Scientist: This site on 4a-hydroxytetrahydrobiopterin dehydratase from Chlorellaceae mixes greasy side chains with charged ones and exposed backbone. How does an antibody Fv cover the first while satisfying the rest?

The target is: MCEQLSGWTVTEDGHGYLRLRQQYRMKSFLKALELCDRIAEVAEAEGHHPDVHVTGWNRLAVELWTHSRHGLTENDYIMAAKIDAIPKDDLLGGKKKKFGDI

The starting heavy and light chains, each numbered sequentially, are: VH: EVQLVESGGGVVQPGGSLRLSCVASGFTISGHLMNWVRQAPGKGLEWVAFVLGENKSIYYAESVRGRFTISRDDSKNTVFLQMDSLRPEDTAIYYCAKLDFGSSSSSSGGYFDHWGQGTLVTVSS VL: QSALTQPASVSGSPGQSITISCTGTTSEVASLNYVSWYQQHPGKAPKAIIFDASKRPSGISNRFSGSKFGNTASLTISGLQAEDEADYYCAALGKNPGWLFGGGTKVTVL

Co-folded model of the target and the binder:
Amino acid sequence: MCEQLSGWTVTEDGHGYLRLRQQYRMKSFLKALELCDRIAEVAEAEGHHPDVHVTGWNRLAVELWTHSRHGLTENDYIMAAKIDAIPKDDLLGGKKKKFGDI
Amino acid sequence: EVQLVESGGGVVQPGGSLRLSCVASGFTISGHLMNWVRQAPGKGLEWVAFVLGENKSIYYAESVRGRFTISRDDSKNTVFLQMDSLRPEDTAIYYCAKLDFGSSSSSSGGYFDHWGQGTLVTVSS
Amino acid sequence: QSALTQPASVSGSPGQSITISCTGTTSEVASLNYVSWYQQHPGKAPKAIIFDASKRPSGISNRFSGSKFGNTASLTISGLQAEDEADYYCAALGKNPGWLFGGGTKVTVL
């Protein structure tokens, strides 16, 4: 069993609150929106919703945190794993750098 | 109340394998980040891996990635560490540790609130 | 080079206060606002004494206090007692979402 969280980083916002953050480079704007739809289905089923941000037409950033706790909880880690399990290779574009962007 | 008991340590030759177990009581492991932390003789603490819940939220230290596999058995409330391709630098006491994010509305980064007493792994010819 | 740097040893006399530093790199440590501290007596498992930089778990003496300034967290032990002689480790969540430990500080009570 070699599954693990991949490409997530821990970031701190301007208030000192922690986030789990993932970023994808998408094949197109439409493919970015399609991945948002796939993420939304998982988020609705789990009752735990990420922040999603599509910029530069093909970049999708996903941030996980628990509002009532102003930071990270176990639910954010569970949701990160569920997002990683979403089939998405057909939507991703471009080569990523070795760190930070995968 | 909360207790963590490790077992499965022993002496093994380089390239060998061992499987560690950590039996938990007083809480359900699936709801918490369960961790292995190791300490080489006379040295400091080194985090090894965590696992969370049925969804297999798992992360490994780079020093063990590809050689160690963390897993769990919910029916026995037990966490495992399968250690393959063991090296002399893997010689350490291996602790099982529970991460706690707290229950308050204030932000937390998590900390290891309960530790087992450890099990010794010696990799030596 | 450790992402969290501690002095190798600190000593003090009974009744004194001592402070242990833990300095993190911004490239590896997610936040020093959430540093935790662990006490380890010889042959024993570590025990949490401070979390989130300055909070104490239930049952921990108020002689242990924590603070943070810039990229440095500090553990202060006031009213030093013989039982405080132990190894002390800081820990923090990394930007790569594992955990980082400092190298440890041996406290000697003179």
């Amino acid at each position: 069993m070699c599954e693990q969280l991949s490409g997530w980083t821990v970031t701190e916002d301007g208030h000192g609150y922690l986030r789990l953050r993932q970023q994808y480079r998408m094949k197109s704007f439409l493919k970015a929106l399609e991945l948002c739809d796939r993420i939304a289905e998982v988020a609705e089923a789990e009752g735990h919703h990420p922040d999603v941000h599509v910029t530069g037409w093909n970049r999708l950033a996903v941030e996980l945190w628990t509002h009532s706790r102003h930071g990270l909880t176990e639910n954010d880690y569970i949701m990160a794993a569920k997002i990683d399990a979403i089939p998405k290779d057909d939507l991703l574009g471009g080569k990523k750098k070795k760190f930070g962007d995968i | 109340e909360v207790q963590l008991v490790e077992s499965g340590g022993g002496v093994v030759q380089p390239g060998g394998s061992l499987r560690l177990s950590c039996v938990a009581s007083g809480f359900t492991i699936s709801g918490h980040l369960m961790n292995w932390v190791r300490q080489a003789p006379g040295k400091g603490l080194e985090w090894v891996a965590f696992v969370l819940g049925e969804n297999k939220s798992i992360y490994y230290a780079e020093s063990v990635r590809g050689r160690f596999t963390i897993s769990r058995d919910d029916s026995k409330n037990t966490v495992f560490l399968q250690m393959d391709s063991l090296r002399p630098e893997d010689t350490a006491i291996y602790y099982c540790a529970k991460l706690d994010f707290g229950s308050s509305s204030s932000s937390s980064g998590g900390y290891f609130d309960h530790w087992g007493q450890g099990t010794l792994v010696t990799v030596s010819s | 080079q450790s992402a969290l740097t501690q002095p190798a040893s600190v000593s003090g006399s009974p009744g004194q206060s001592i402070t242990i530093s833990c300095t993190g790199t911004t490239s590896e440590v997610a936040s020093l606002n959430y540093v935790s501290w662990y006490q380890q007596h010889p042959g024993k498992a570590p025990k949490a004494i401070i979390f989130d930089a300055s909070k104490r778990p239930s049952g921990i003496s108020n002689r242990f206090s924590g603070s943070k300034f810039g990229n440095t967290a500090s553990l202060t032990i006031s009213g030093l007692q013989a039982e405080d002689e132990a190894d002390y480790y800081c820990a923090a969540l990394g930007k790569n979402p594992g955990w980082l430990f400092g190298g440890g500080t041996k406290v000697t009570v003179l």

Colleague: We can compare each variant with the parent, the best design so far. All structures and outcomes are computed, with no experimental confirmation.

Scientist: Heavy S103, in CDR-H3, grazes target R69. Is the S103G variant predicted to retain less affinity?

Colleague: No, about the same, and the parent stays. The glycine backbone hydrogen-bonds to R69 while heavy G102 loses its bond, apparently an even trade.

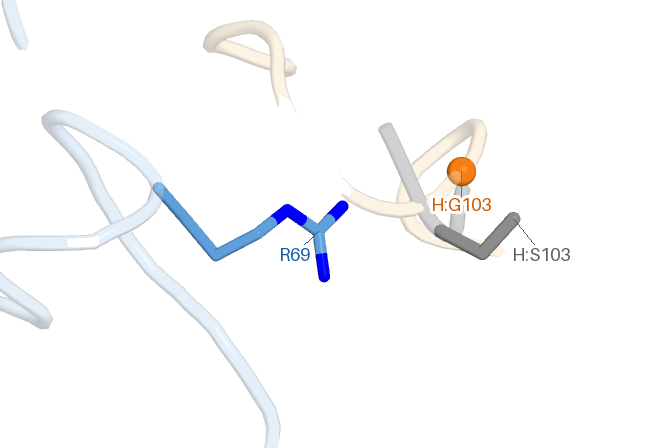
Heavy S103G beside target R69, with old side chains gray, new ones orange and target residues blue. Only one of the repeated predictions is pictured each time, with dashes for its possible hydrogen bonds; the text goes by what most predictions agree on, which may be fewer bonds.

Scientist: Heavy F101 rests against target L72, T73, E74 and Y77, and its backbone, like that of heavy G102, bonds to R69. Would F101H+G102S be expected to bind less well?

Colleague: Yes, it is predicted to bind far less well, with no reliable placement on the target. Histidine may be too polar here, or serine may restrict the loop.

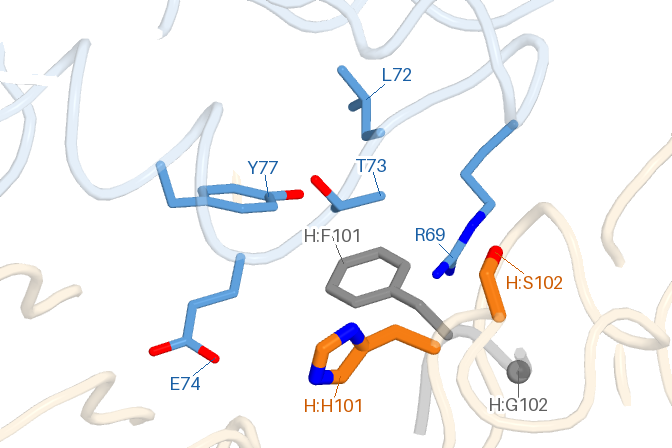
Heavy F101H+G102S with target R69, L72, T73, E74 and Y77.

Scientist: Light S31 hydrogen-bonds to target E12. Is heavy F101G + light S31T likely to strengthen binding?

Colleague: No, it probably weakens it greatly, and no convincing complex emerges. Losing the ring's broad contact is a plausible cause, though the threonine could contribute.

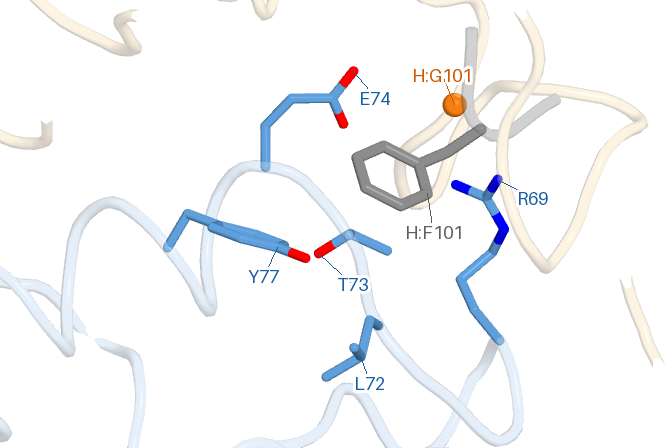
Heavy F101G laid onto the parent's pose, with target R69, L72, T73, E74 and Y77.

Scientist: Heavy F50, in CDR-H2, lies against target L5 and Y77. Suppose F50T were introduced?

Colleague: Binding would probably weaken sharply, and the pose becomes uncertain. Threonine seems too small to cover those hydrophobic side chains.

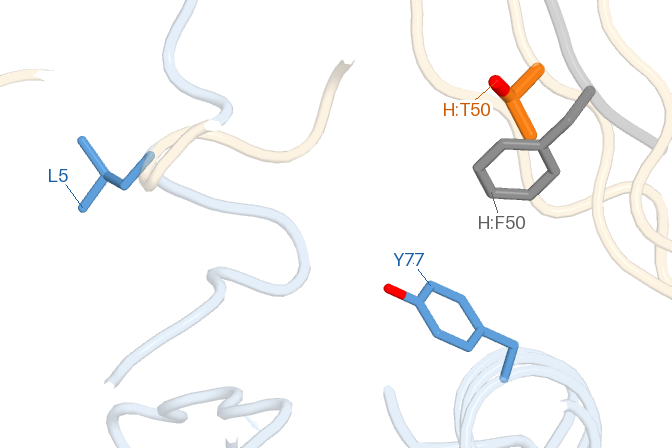
Heavy F50T with target L5 and Y77.

Scientist: Heavy L33, in CDR-H1, also touches Y77, while heavy S103 skims R69. Does L33R+S103D make a weaker predicted binder?

Colleague: Yes, weaker. Arginine keeps Y77 and forms a salt bridge with target E74, while aspartate finds no steady partner. Heavy S107 gains a backbone bond to R69, but heavy F101 loses R69, L72 and Y77. The new polar contacts may not repay that lost packing.

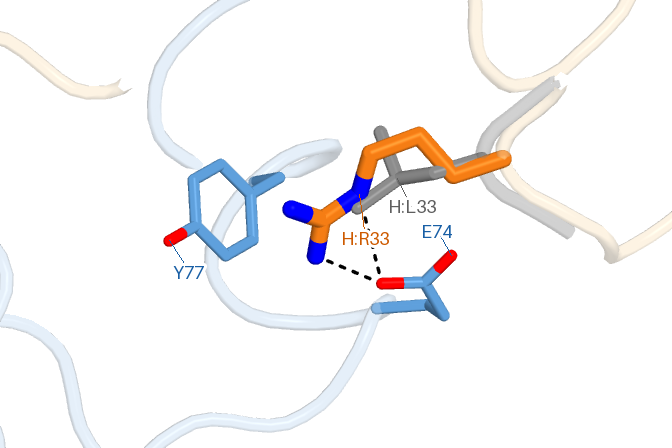
Heavy L33R with target E74 and Y77.

Scientist: How does heavy F101D, replacing the ring against target L72 through E74 and Y77, alter predicted recognition?

Colleague: It worsens greatly, leaving no dependable pose. Aspartate would put negative charge near E74 and cover little nonpolar surface.

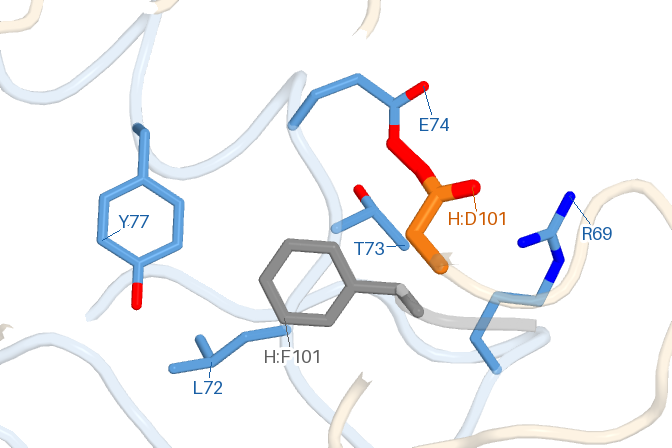
Heavy F101D with target R69, L72, T73, E74 and Y77.

Scientist: Heavy I58, in CDR-H2, contacts target Q4. Is I58T expected to retain less affinity?

Colleague: Yes, less. Threonine touches target C2 and makes backbone bonds with E3 and L5, but heavy S57 loses its hydrogen bond to the Y77 backbone. Perhaps the loop shifts at that bond's expense.

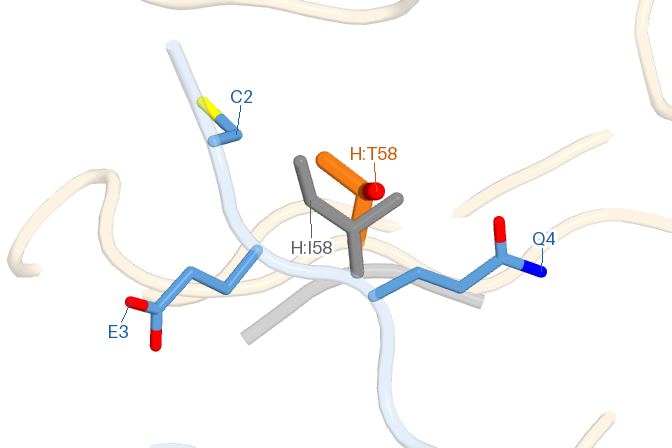
Heavy I58T with target C2, E3 and Q4.

Scientist: Heavy S103 and S106 only brush R69. Would S103Q+S106D be expected to bind less well?

Colleague: No, comparable binding is predicted, so the parent stands. Glutamine has no lasting contact and aspartate stays marginal to R69, although heavy S107 gains a backbone bond there. These side chains seem too peripheral to matter much.

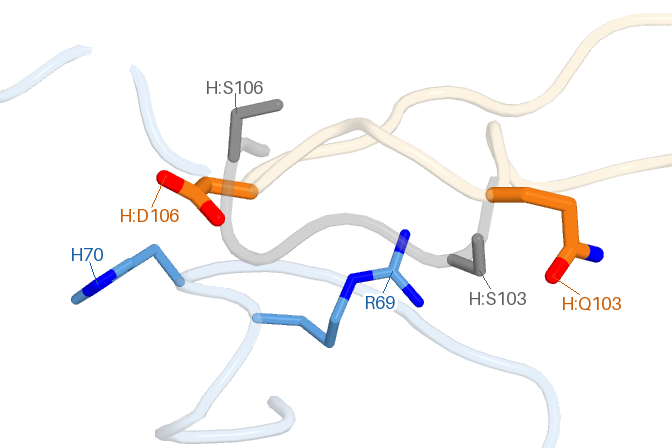
Heavy S103Q+S106D with target R69 and H70.

Scientist: Is heavy F101Q, at the position facing L72 through E74 and Y77, likely to strengthen binding?

Colleague: No, it probably weakens it severely, with no trustworthy pose. Glutamine is neutral and fairly long, so polarity itself may be the trouble.

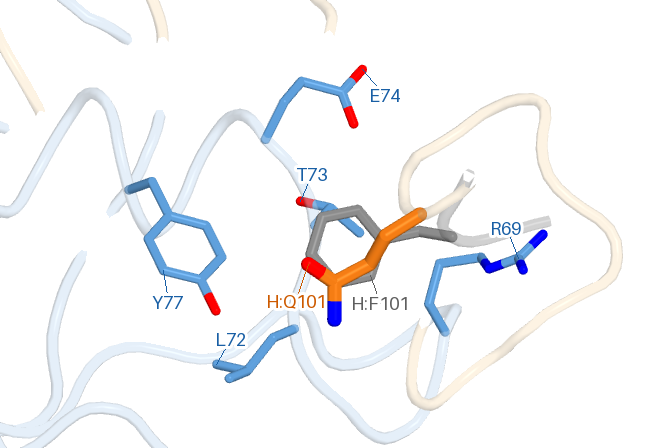
Heavy F101Q with target R69, L72, T73, E74 and Y77.

Scientist: Light L93, in CDR-L3, sits against target V10. Suppose we introduce L93Y?

Colleague: Binding would likely improve, and this becomes the parent. Tyrosine reaches both V10 and L18, plausibly covering more of the hydrophobic strand surface. Heavy Y59 also gains target Q4 and L5, and the heavy Y60 backbone bonds to Q4, while heavy S104 releases R69.

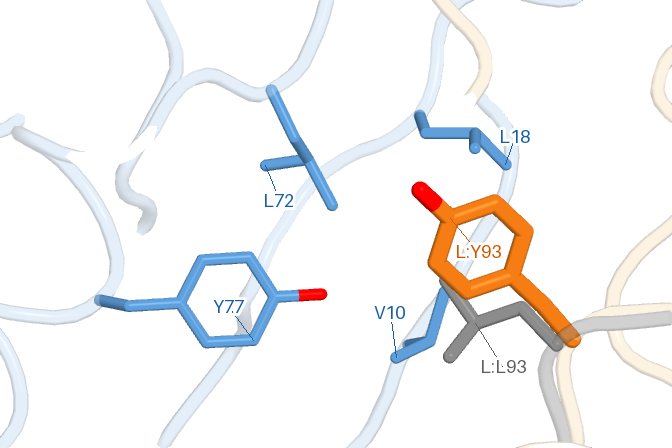
Light L93Y with target V10, L18, L72 and Y77.

Scientist: Heavy I58 now touches Q4 and pairs with the L5 backbone, and light S31 bonds to E12. Does heavy I58L + light S31A make a weaker predicted binder?

Colleague: Yes, far weaker. Leucine keeps those contacts and adds target E3, and light N33 gains a bond to the target G16 backbone. Alanine touches E12 but cannot hydrogen-bond to its carboxylate. That loss may be responsible, though leucine's different shape could matter too.

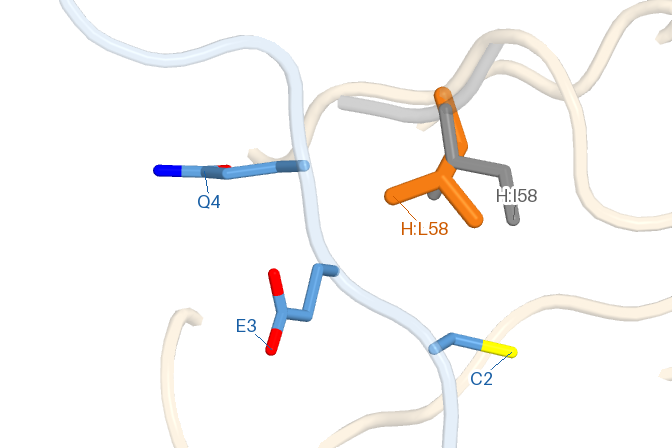
Heavy I58L with target C2, E3 and Q4.

Scientist: The heavy G102 backbone bonds to R69, and light P97 leans on target W8. How does heavy G102S + light P97D alter predicted recognition?

Colleague: It worsens badly, with no credible pose. Aspartate is a poor substitute for proline against tryptophan, but both variants carrying G102S fare very poorly, so either swap could be responsible.

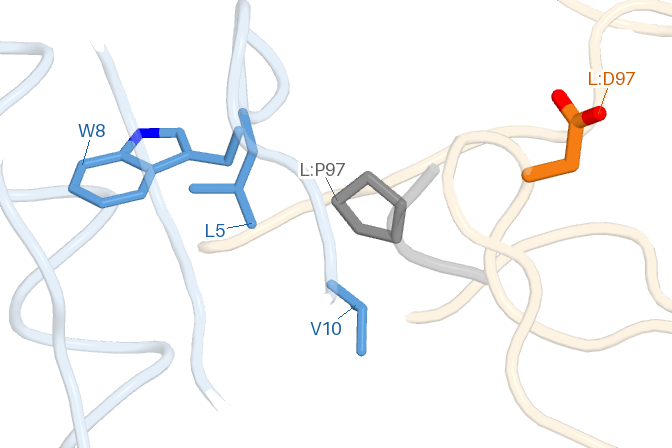
Light P97D laid onto the parent's pose, with target L5, W8 and V10.

Scientist: Heavy I58 engages Q4 and L5, whereas heavy S105 has no steady contact. Is I58V+S105V predicted to retain less affinity?

Colleague: Yes, less. V58 keeps the same partners and V105 merely grazes R69, so the contacts don't explain the drop.

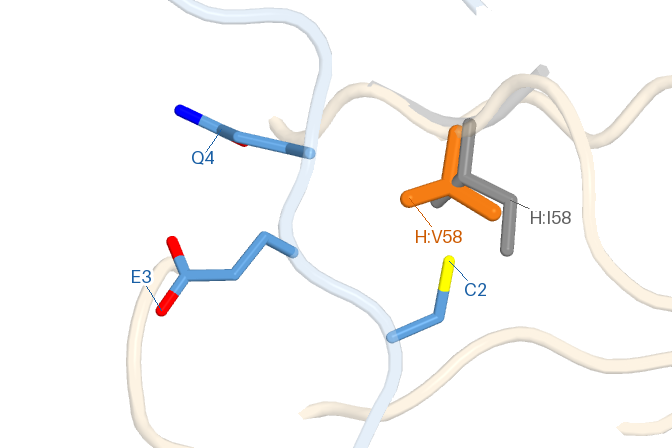
Heavy I58V with target C2, E3 and Q4.

Scientist: Heavy S57 nestles against Y77 and bonds to its backbone. Would S57D be expected to bind less well?

Colleague: Yes, its predicted binding is much weaker, and the placement becomes unreliable. Serine can donate a hydrogen bond to a backbone carbonyl. Charged aspartate cannot, and is probably costly to bury there.

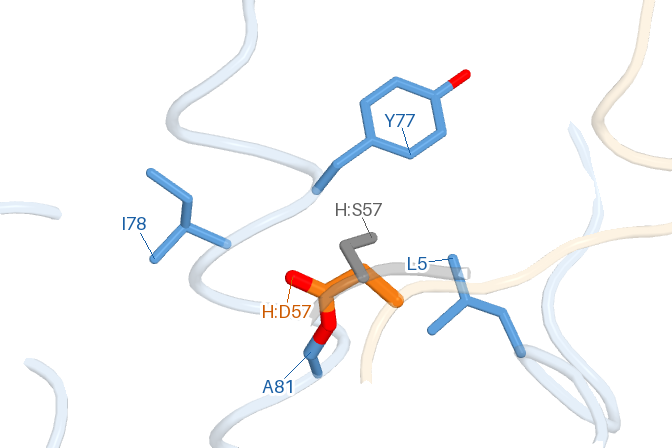
Heavy S57D with target L5, Y77, I78 and A81.

Scientist: Heavy F101 still covers L72 through E74 and Y77, and heavy S107 now just skims target R69 and H70. Is F101M+S107R likely to strengthen binding?

Colleague: Yes, likely, and it becomes the parent. Methionine keeps the same partners, while arginine only brushes R69. A flexible nonpolar chain may fit this surface well, so a ring seems unnecessary, but neither swap can take sole credit.

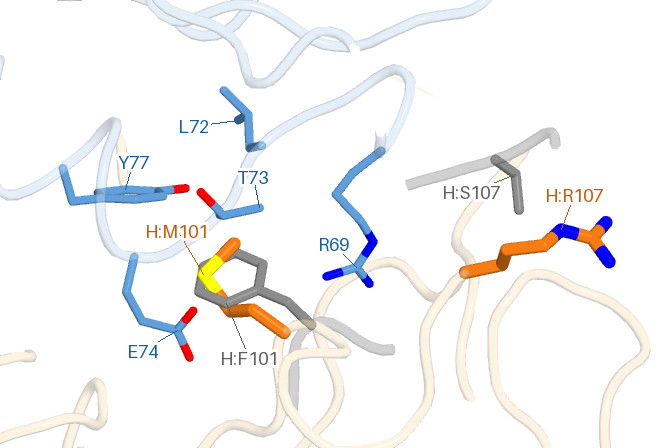
Heavy F101M+S107R with target R69, L72, T73, E74 and Y77.

Scientist: Heavy L52, in CDR-H2, contacts target E74 and I78. Suppose it becomes isoleucine, L52I?

Colleague: Binding would probably weaken. Isoleucine adds Y77, and some contacts appear elsewhere, but heavy L33 and M101 both lose Y77, and light Y93 loses V10. Branching nearer the backbone may displace these neighbours.

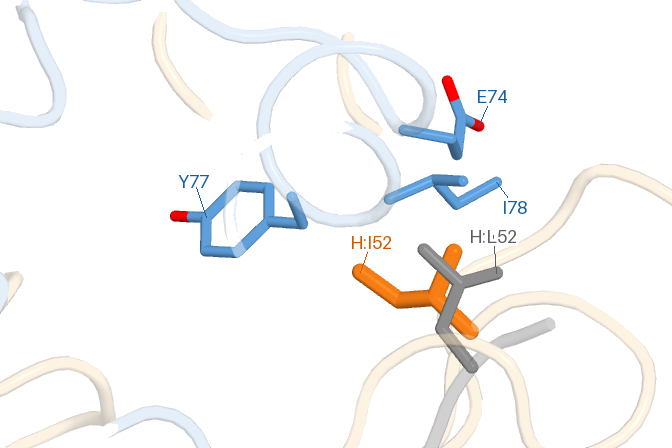
Heavy L52I with target E74, Y77 and I78.

Scientist: Which design comes out best?

Colleague: The one carrying light L93Y + heavy F101M + heavy S107R. It has a confidently modelled interface and is predicted to bind better than the start.

Its sequences are: VH: EVQLVESGGGVVQPGGSLRLSCVASGFTISGHLMNWVRQAPGKGLEWVAFVLGENKSIYYAESVRGRFTISRDDSKNTVFLQMDSLRPEDTAIYYCAKLDMGSSSSRSGGYFDHWGQGTLVTVSS VL: QSALTQPASVSGSPGQSITISCTGTTSEVASLNYVSWYQQHPGKAPKAIIFDASKRPSGISNRFSGSKFGNTASLTISGLQAEDEADYYCAAYGKNPGWLFGGGTKVTVL

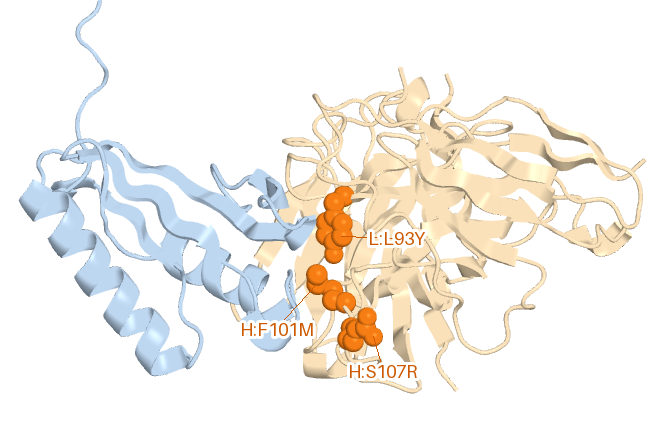
The final complex, with the target pale blue, the binder pale orange and side chains that differ from the start as orange spheres.

Scientist: So what does this target want from a binder?

Colleague: The predictions favor nonpolar coverage around the helix bearing target E74, Y77 and I78. That means methionine or phenylalanine at heavy 101, phenylalanine at heavy 50 and leucines at heavy 33 and 52, with serine at heavy 57 bonding to the Y77 backbone. On the target's strands, they favor tyrosine at light 93 across V10 and L18.

Heavy I58 beside the target's N-terminus, heavy G102 near R69, light S31 near E12 and light P97 against W8 look worth keeping, though the evidence for the last three comes only from paired swaps. Heavy 103 and 106 appear tolerant. The predictions argue against polar or tiny residues at heavy 101, shrinking heavy 50, aspartate at heavy 57, and new contacts that come at the cost of existing packing on Y77.